Engineer: How does a binder grip a patch where greasy side chains sit among amides, charges and exposed backbone? That is the problem on this Sigma-70 family RNA polymerase sigma factor from Bacillaceae.

The target sequence is: MEDGKREVYMEEELQWINKVLSGNKQVYAQIINKYKDPLYATILRMTRNQQDAADLVQEAFIKVYHQLGKFDGKGSFSSWIYRVAINHCMDEFRKKRHKTIENEMR

The starting nanobody, with both chains numbered sequentially, is: QVQLVESGGGLVQAGGSLRLSCAASGITFSSYAMAWYRQDPGKQRALVARIVPAGTPFYDDSVKGRFTISRDNAKNTVHLQMNSLKPEDTAVYYCNAFNYARGVSYWGQGTQVTVSS

This is the structural model for those sequences.
Amino acid sequence: MEDGKREVYMEEELQWINKVLSGNKQVYAQIINKYKDPLYATILRMTRNQQDAADLVQEAFIKVYHQLGKFDGKGSFSSWIYRVAINHCMDEFRKKRHKTIENEMR
Amino acid sequence: QVQLVESGGGLVQAGGSLRLSCAASGITFSSYAMAWYRQDPGKQRALVARIVPAGTPFYDDSVKGRFTISRDNAKNTVHLQMNSLKPEDTAVYYCNAFNYARGVSYWGQGTQVTVSS
Repeated sequence: MEDGKREVYMEEELQWINKVLSGNKQVYAQIINKYKDPLYATILRMTRNQQDAADLVQEAFIKVYHQLGKFDGKGSFSSWIYRVAINHCMDEFRKKRHKTIENEMR
Repeated sequence: QVQLVESGGGLVQAGGSLRLSCAASGITFSSYAMAWYRQDPGKQRALVARIVPAGTPFYDDSVKGRFTISRDNAKNTVHLQMNSLKPEDTAVYYCNAFNYARGVSYWGQGTQVTVSS
């Protein structure tokens, strides 16, 4: 017996995601426009550096684009996109911290 | 009525391979993103791989380079080629169909994959 339970998500963001994944890459700008400022504010608090924050936001959206099909409609897209972006920042902070330690040891 | 029927599961030694298949009926198959999820005992189903209607695949990091998802729109099937299997890959694998435009999801009953060391 097939489990045919139907899950329905009617948010505007799901329409954007559908269009991007269907090949309409121009629609990705809608996702960027919605999330760039709040992500920047969050990341700026983490970096305390405006240029670093801007760079990380740009890199985060590149990661989000390449991982977009992993979003499965479970939970909010907001939670998903923040998790991808914050995880990216934490990975980059570990690299920066490691590089700083190497420089001090020289 | 929508049906997703998985096949190809079984017992295999670590390092071996399996090919899962899912036959879909009752949907306009070419409009759906098709996926494989897996579920460990006591845990929630986790995405393994998805292939969107345009053909682009997406993989969980733990399976990249070992698993390959593919679809055949003429036969209404999706496949998961699983190579270099590890005991950690032991799970019930579920076929999933998801339509992003409508927000509609369907599930199969699952097929057991057991990887022995």

Analyst: Every structure and binding effect here is computed, not measured. The nanobody's CDR2 lies against target Leu21 and Gln67 to Lys70, while CDR3 covers Ile17, Asn18 and Leu21. Framework Asp61 forms a salt bridge with target Lys70.

Engineer: Following F58E/S105K, how does the binder compare with the starting design, our incumbent?

Analyst: It is predicted to bind far worse, with no reliable pose. In CDR2, Phe58 rests on target Leu21, Gln67 and Gly69, whereas CDR3's Ser105 only grazes the target. Replacing a packed ring with a charge is the likelier cause, though the substitutions aren't separated.

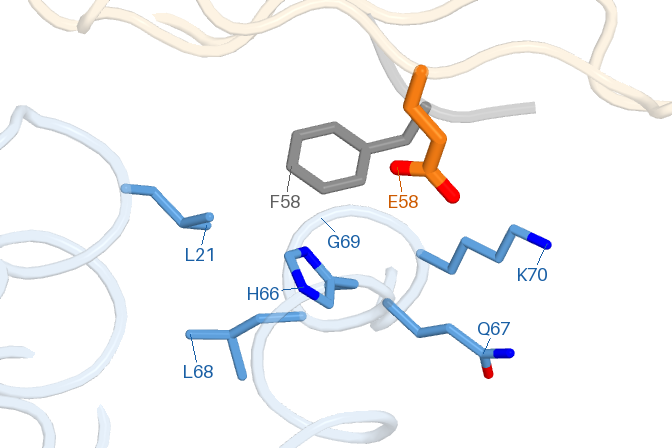
F58E near target Leu21, Gln67 and Gly69, with the old side chain gray, the new one orange and target residues blue. The close-ups each come from a single predicted structure, whose polar contacts are dashed; the text counts only contacts that most of the models share.

Engineer: Which way does affinity move with R50L/Y100S?

Analyst: Sharply downward in the prediction, and the pose becomes uncertain. CDR2's Arg50 hydrogen-bonds to the target's Gly69 backbone. CDR3's Tyr100 covers Ile17, Asn18 and Leu21 and bonds to the Gly69 and Phe71 backbone. Leucine cannot make arginine's bond, and serine lacks tyrosine's reach, so either could be responsible.

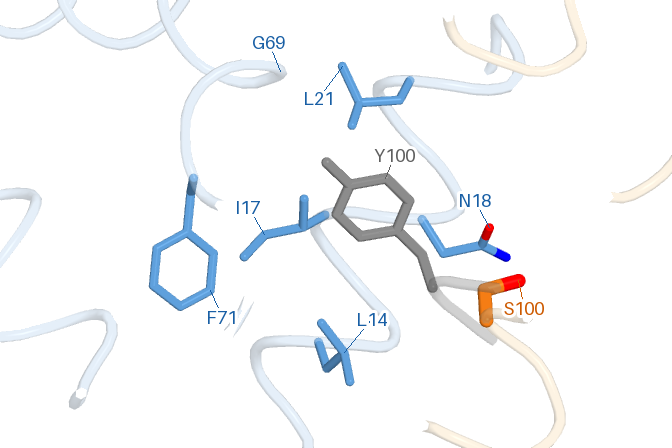
Y100S overlaid beside target Ile17, Asn18, Leu21 and Phe71.

Engineer: Should I prioritize F58Y/Y100W?

Analyst: Yes, predicted binding rises, and this becomes the incumbent. Tyr58 keeps the old ring's contacts and adds target Lys70. Trp100 still covers Ile17, Asn18 and Leu21, now packs against Gly69 and Phe71, and retains the Phe71 backbone bond. The pose shifts, bringing binder Pro53 onto target Ser22 and Ala54 into a backbone bond with Leu21, while Tyr37 and Arg50 let go of target Asp72. Broader aromatic coverage may explain the gain, but this round can't apportion credit.

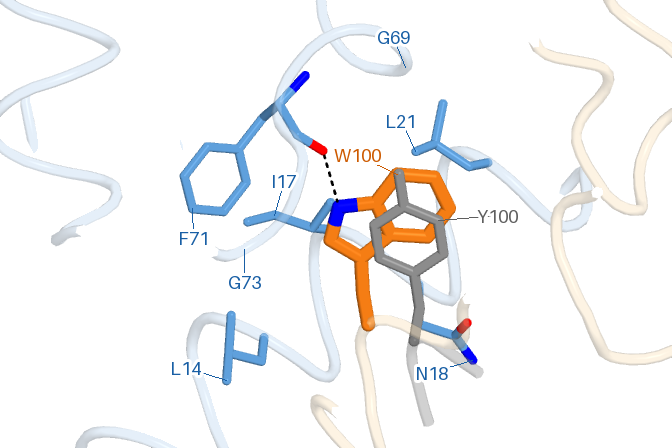
Y100W among target Ile17, Asn18, Leu21, Gly69 and Phe71.

Engineer: Is the binder worse after Y58N/Y59W?

Analyst: Yes, it is predicted to be much worse, without a dependable pose. Asparagine probably can't replace Tyr58's broad contact from target Leu21 to Lys70. Neighboring Tyr59 bonds to Lys70 through its backbone, which tryptophan could preserve in principle, so its part is unclear.

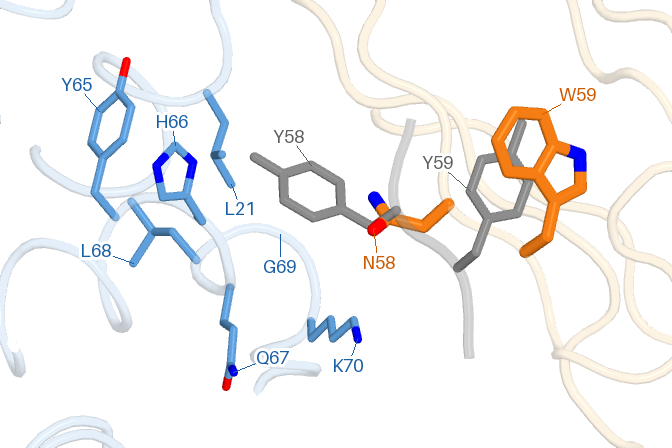
Y58N/Y59W beside target Leu21, Gln67, Gly69 and Lys70.

Engineer: Stronger or weaker with P53F?

Analyst: Far weaker, as modelled. Pro53 in CDR2 sits against target Ser22, and with phenylalanine no convincing complex emerges. A bulky nonpolar ring may fit poorly at this polar helix end.

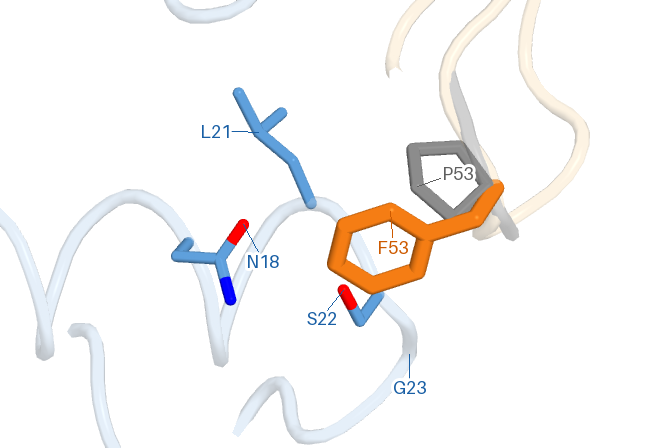
P53F overlaid near target Asn18, Leu21 and Ser22.

Engineer: Does S31D/A54S raise binding?

Analyst: It does in the prediction, giving a new incumbent. Ser54 keeps alanine's backbone bond to target Leu21 and its contact with Ser22, and its hydroxyl adds another bond to the Leu21 backbone. Helix ends often leave carbonyls free for such donors. Position 31 in CDR1 has no consistent contact before or after, so serine is the plausible contributor, though it isn't tested alone.

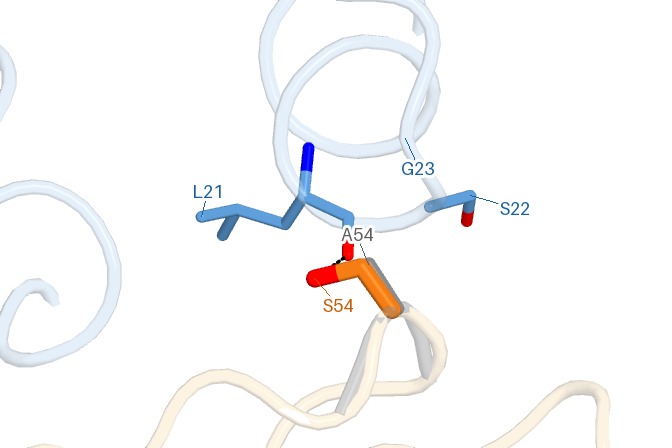
A54S beside target Leu21, Ser22 and Gly23.

Engineer: How does R50D/Y58R compare with the incumbent?

Analyst: It is predicted to bind comparably, but in a different pose. Arg50 and Tyr58 leave their contacts around target Gly69. Asp50 instead forms salt bridges with target Arg94 and Arg97. Arg58 pairs with Asp91, bonds to the Asn87 backbone and packs on Met90, though close to the like-charged Arg94. That says little about tolerance at the original site, and the incumbent stays.

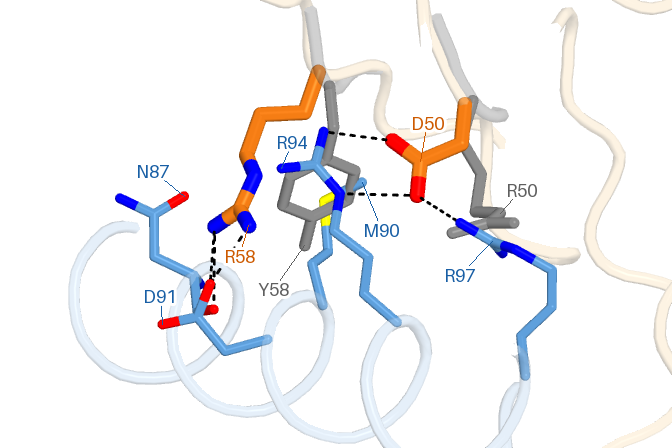
R50D/Y58R overlaid with the earlier binder near target Asn87, Met90, Asp91, Arg94 and Arg97.

Engineer: Where does N99D take affinity?

Analyst: Steeply down, by prediction, with no trustworthy pose. CDR3's Asn99 only brushes target Asn18, so the contacts don't explain the loss. The added charge might disturb the loop that presents Trp100.

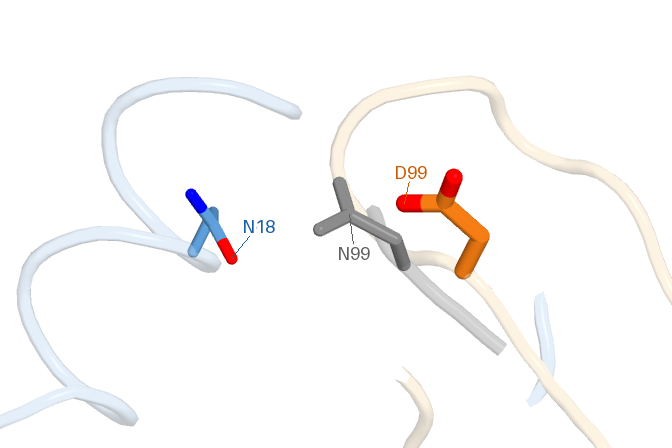
N99D near target Asn18.

Engineer: Is P53F/W100F worth prioritizing?

Analyst: No, predicted binding falls heavily and the pose is unresolved. Phenylalanine at 100 lacks the ring NH available for Trp100's bond to target Phe71. However, P53F beside target Ser22 already causes a large predicted loss alone, so we can't judge Phe100 here.

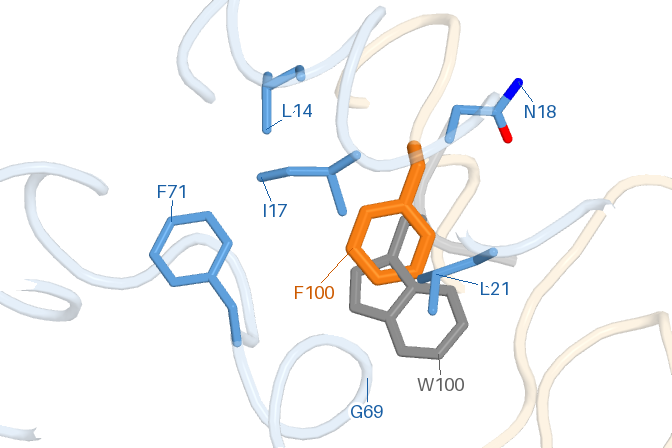
W100F beside target Ile17, Asn18, Leu21 and Phe71.

Engineer: Does W100V/A101N make a worse binder?

Analyst: Yes, far worse in the model, which finds no firm pose. Valine is probably too short to span target Ile17, Leu21 and Phe71 as Trp100 does, and it has no side-chain donor. Asparagine also adds bulk where Ala101 meets target Asn18, so both are suspects.

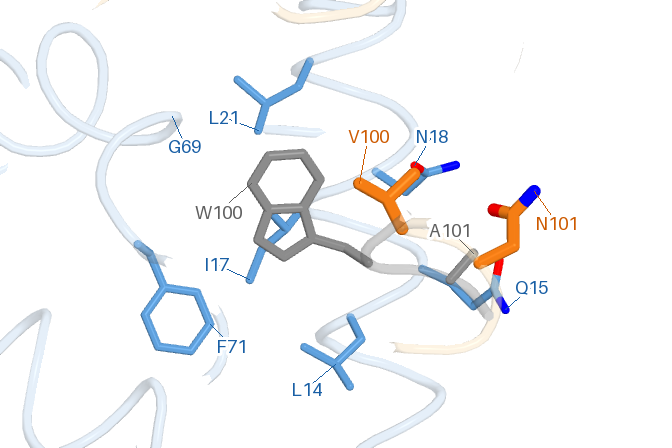
W100V/A101N overlaid near target Gln15, Ile17, Asn18, Leu21 and Phe71.

Engineer: Is P53G/Y58I stronger or weaker?

Analyst: Much weaker by prediction, with its placement in doubt. Glycine removes Pro53's contact with target Ser22 and may loosen CDR2. Isoleucine is hydrophobic, but lacks the flat face Tyr58 lays over target Gln67, Gly69 and Lys70. Either change could matter.

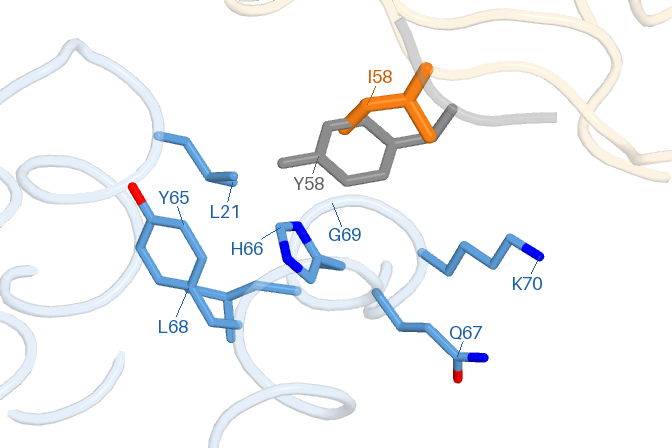
Y58I near target Leu21, Gln67, Gly69 and Lys70.

Engineer: Does R50M/V52T improve binding?

Analyst: It doesn't; predicted binding drops greatly, and no pose is convincing. Methionine cannot reproduce Arg50's bond to the target's Gly69 backbone. Threonine keeps the shape of CDR2's Val52 but brings a hydroxyl toward target Leu21's hydrocarbon surface. Their effects remain entangled.

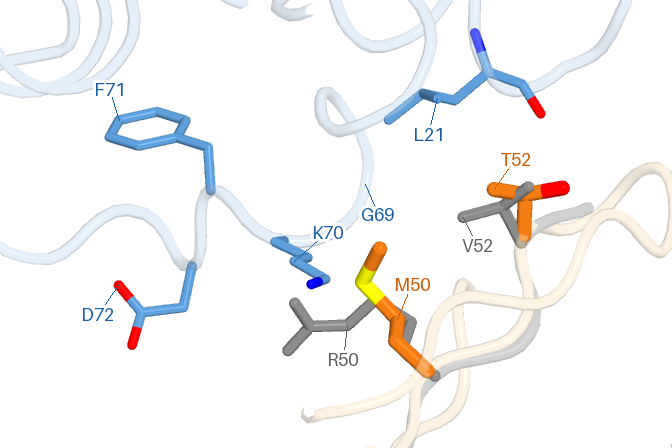
R50M/V52T overlaid beside target Leu21, Gly69 and Asp72.

Engineer: Following P53Q, how does the binder compare?

Analyst: It is predicted to bind better and becomes the incumbent. Gln53 preserves proline's contact with target Ser22 and adds a hydrogen bond to Asn18. Trp100's backbone now also bonds to Asn18, and Ala101 touches Gln15. Set against phenylalanine, this suggests there is room for a longer side chain if it is flexible and polar.

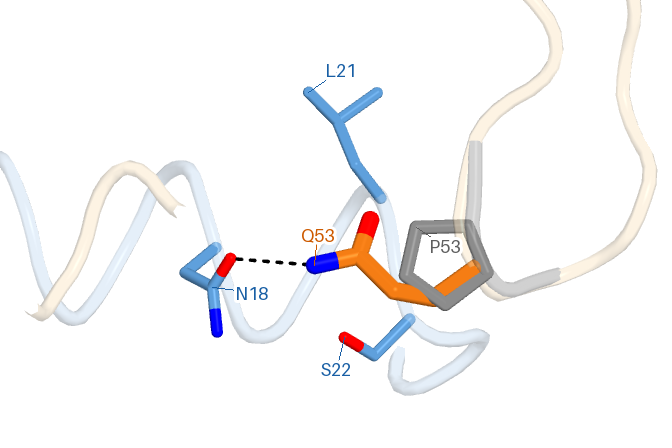
P53Q beside target Asn18, Leu21 and Ser22.

Engineer: Which direction does affinity go with Y58K/A101G?

Analyst: Far downward, as computed, with no secure pose. Lysine replaces Tyr58's ring with a positive charge near target Lys70. Glycine removes the methyl group that Ala101 rests against target Gln15 and Asn18. Both could cost binding, in unknown shares.

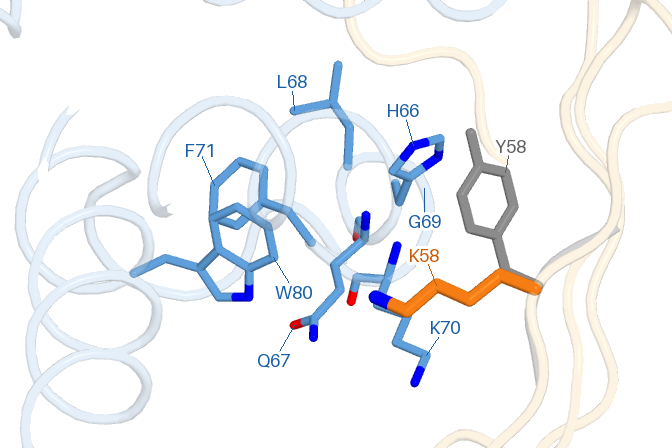
Y58K overlaid near target Gln67, Gly69 and Lys70.

Engineer: Should S54F be a priority?

Analyst: No, predicted binding falls a long way. Phe54 retains the backbone-to-backbone bond with target Leu21, still touches Ser22 and even reaches Gly23, but serine's extra bond disappears. A small donor seems to suit this helix end better than a large ring.

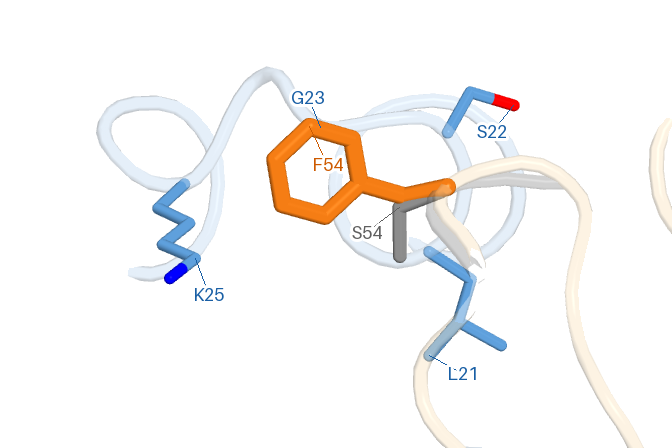
S54F near target Leu21, Ser22 and Gly23.

Engineer: Is the binder worse after W100Y?

Analyst: Yes, it is predicted to bind worse. Tyrosine still packs on target Ile17, Asn18, Leu21 and Phe71, and it adds a bond to the Gly69 backbone, while binder Gln53 gains one to Ser22. Yet position 100's backbone bond to Asn18 goes, as does Ala101's contact with Gln15. This isolated reversal supports tryptophan, perhaps because its larger ring seats CDR3 better.

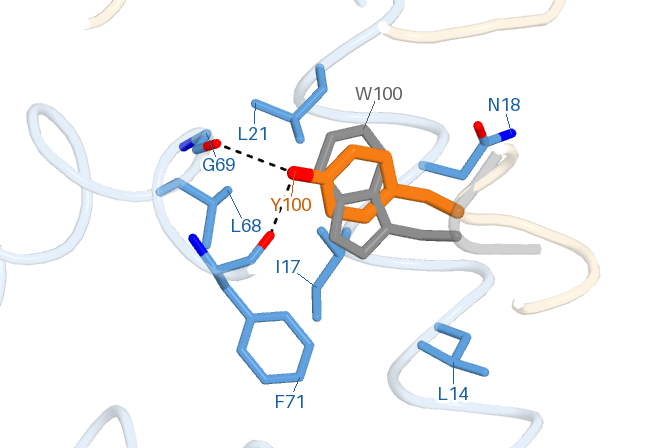
W100Y among target Ile17, Asn18, Leu21, Gly69 and Phe71.

Engineer: Stronger or weaker for V52K/F98S?

Analyst: Far weaker in the prediction, with no settled pose. Lysine puts a charge where Val52 meets target Leu21, and serine removes the CDR3 ring that Phe98 lays on target Asp72 and Gly73. Both sacrifice nonpolar packing, so neither can be singled out.

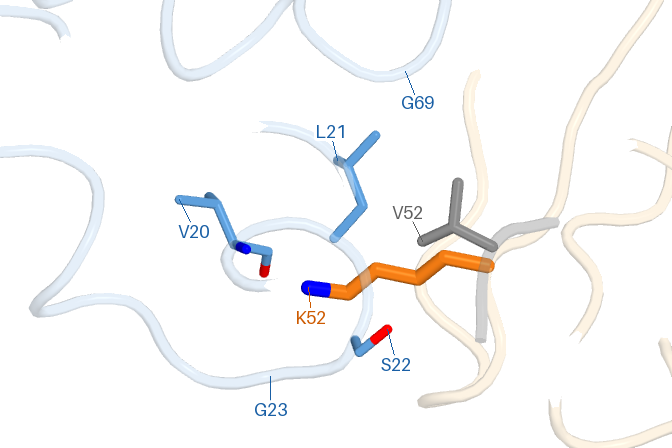
V52K overlaid near target Leu21, Ser22 and Gly23.

Engineer: Does S54R/Y59N raise binding?

Analyst: It doesn't; it greatly lowers predicted binding and leaves the pose uncertain. Arginine is probably too long to copy Ser54's bond to the target's Leu21 backbone. Losing Tyr59's ring might also unsettle the strand that bonds to target Lys70.

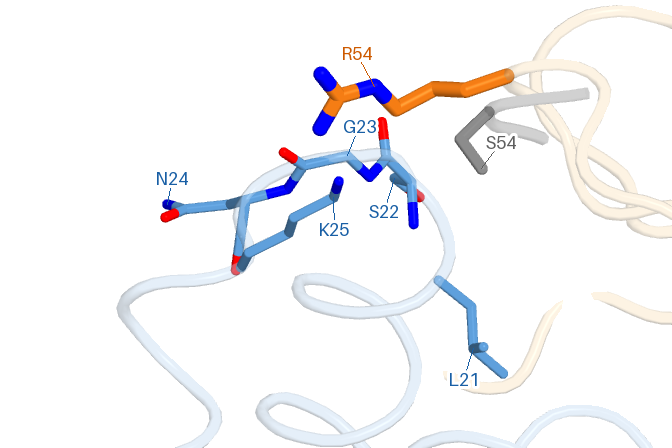
S54R overlaid near target Leu21, Ser22, Gly23 and Lys25.

Engineer: How does A101V compare with the incumbent?

Analyst: It is predicted to bind worse. Valine touches target Gln15 and Asn18 just as alanine does, but Trp100 loses both its packing and its backbone bond with Asn18, and Phe98 loses Gly73. The branched side chain seems to nudge CDR3 out of position.

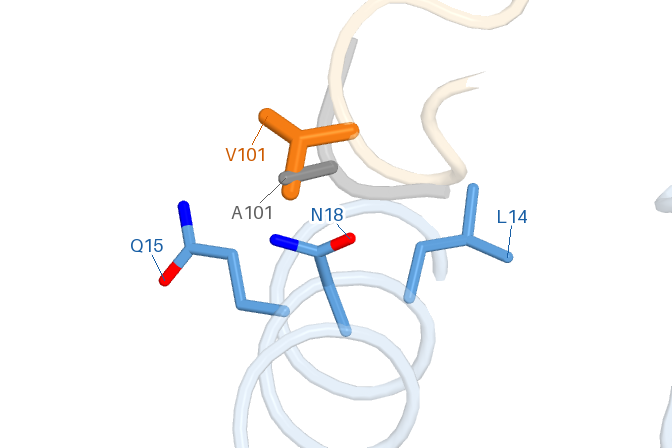
A101V beside target Leu14, Gln15 and Asn18.

Engineer: Which design comes out best overall?

Analyst: The one carrying S31D/P53Q/A54S/F58Y/Y100W. It is predicted to bind far better than the start, with a confidently modelled interface.

Its sequence is: QVQLVESGGGLVQAGGSLRLSCAASGITFSDYAMAWYRQDPGKQRALVARIVQSGTPYYDDSVKGRFTISRDNAKNTVHLQMNSLKPEDTAVYYCNAFNWARGVSYWGQGTQVTVSS

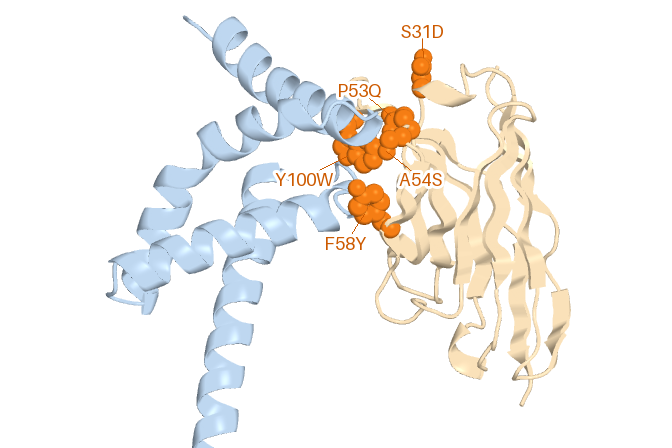
The final complex, with the target pale blue, the binder pale orange and the substituted side chains as orange spheres.

Engineer: So what does this target want from a binder?

Analyst: The predictions favor two aromatic anchors around target Leu21: tryptophan at binder position 100, reaching Ile17, Asn18 and Phe71, and a ring such as tyrosine at 58, lying over Gly69 and Lys70. Beside them, they favor glutamine at 53 to bond with target Asn18, a small serine at 54 for the Leu21 backbone, and compact alanine at 101.

Binder Arg50, Val52, Tyr59 and Phe98 look worth keeping, although they change only in pairs, and Asp61 supplies an untested salt bridge to target Lys70. The predictions argue against phenylalanine at 53 or 54, aspartate at 99, valine at 101 and, less directly, trading either aromatic anchor for a small or charged side chain at this site.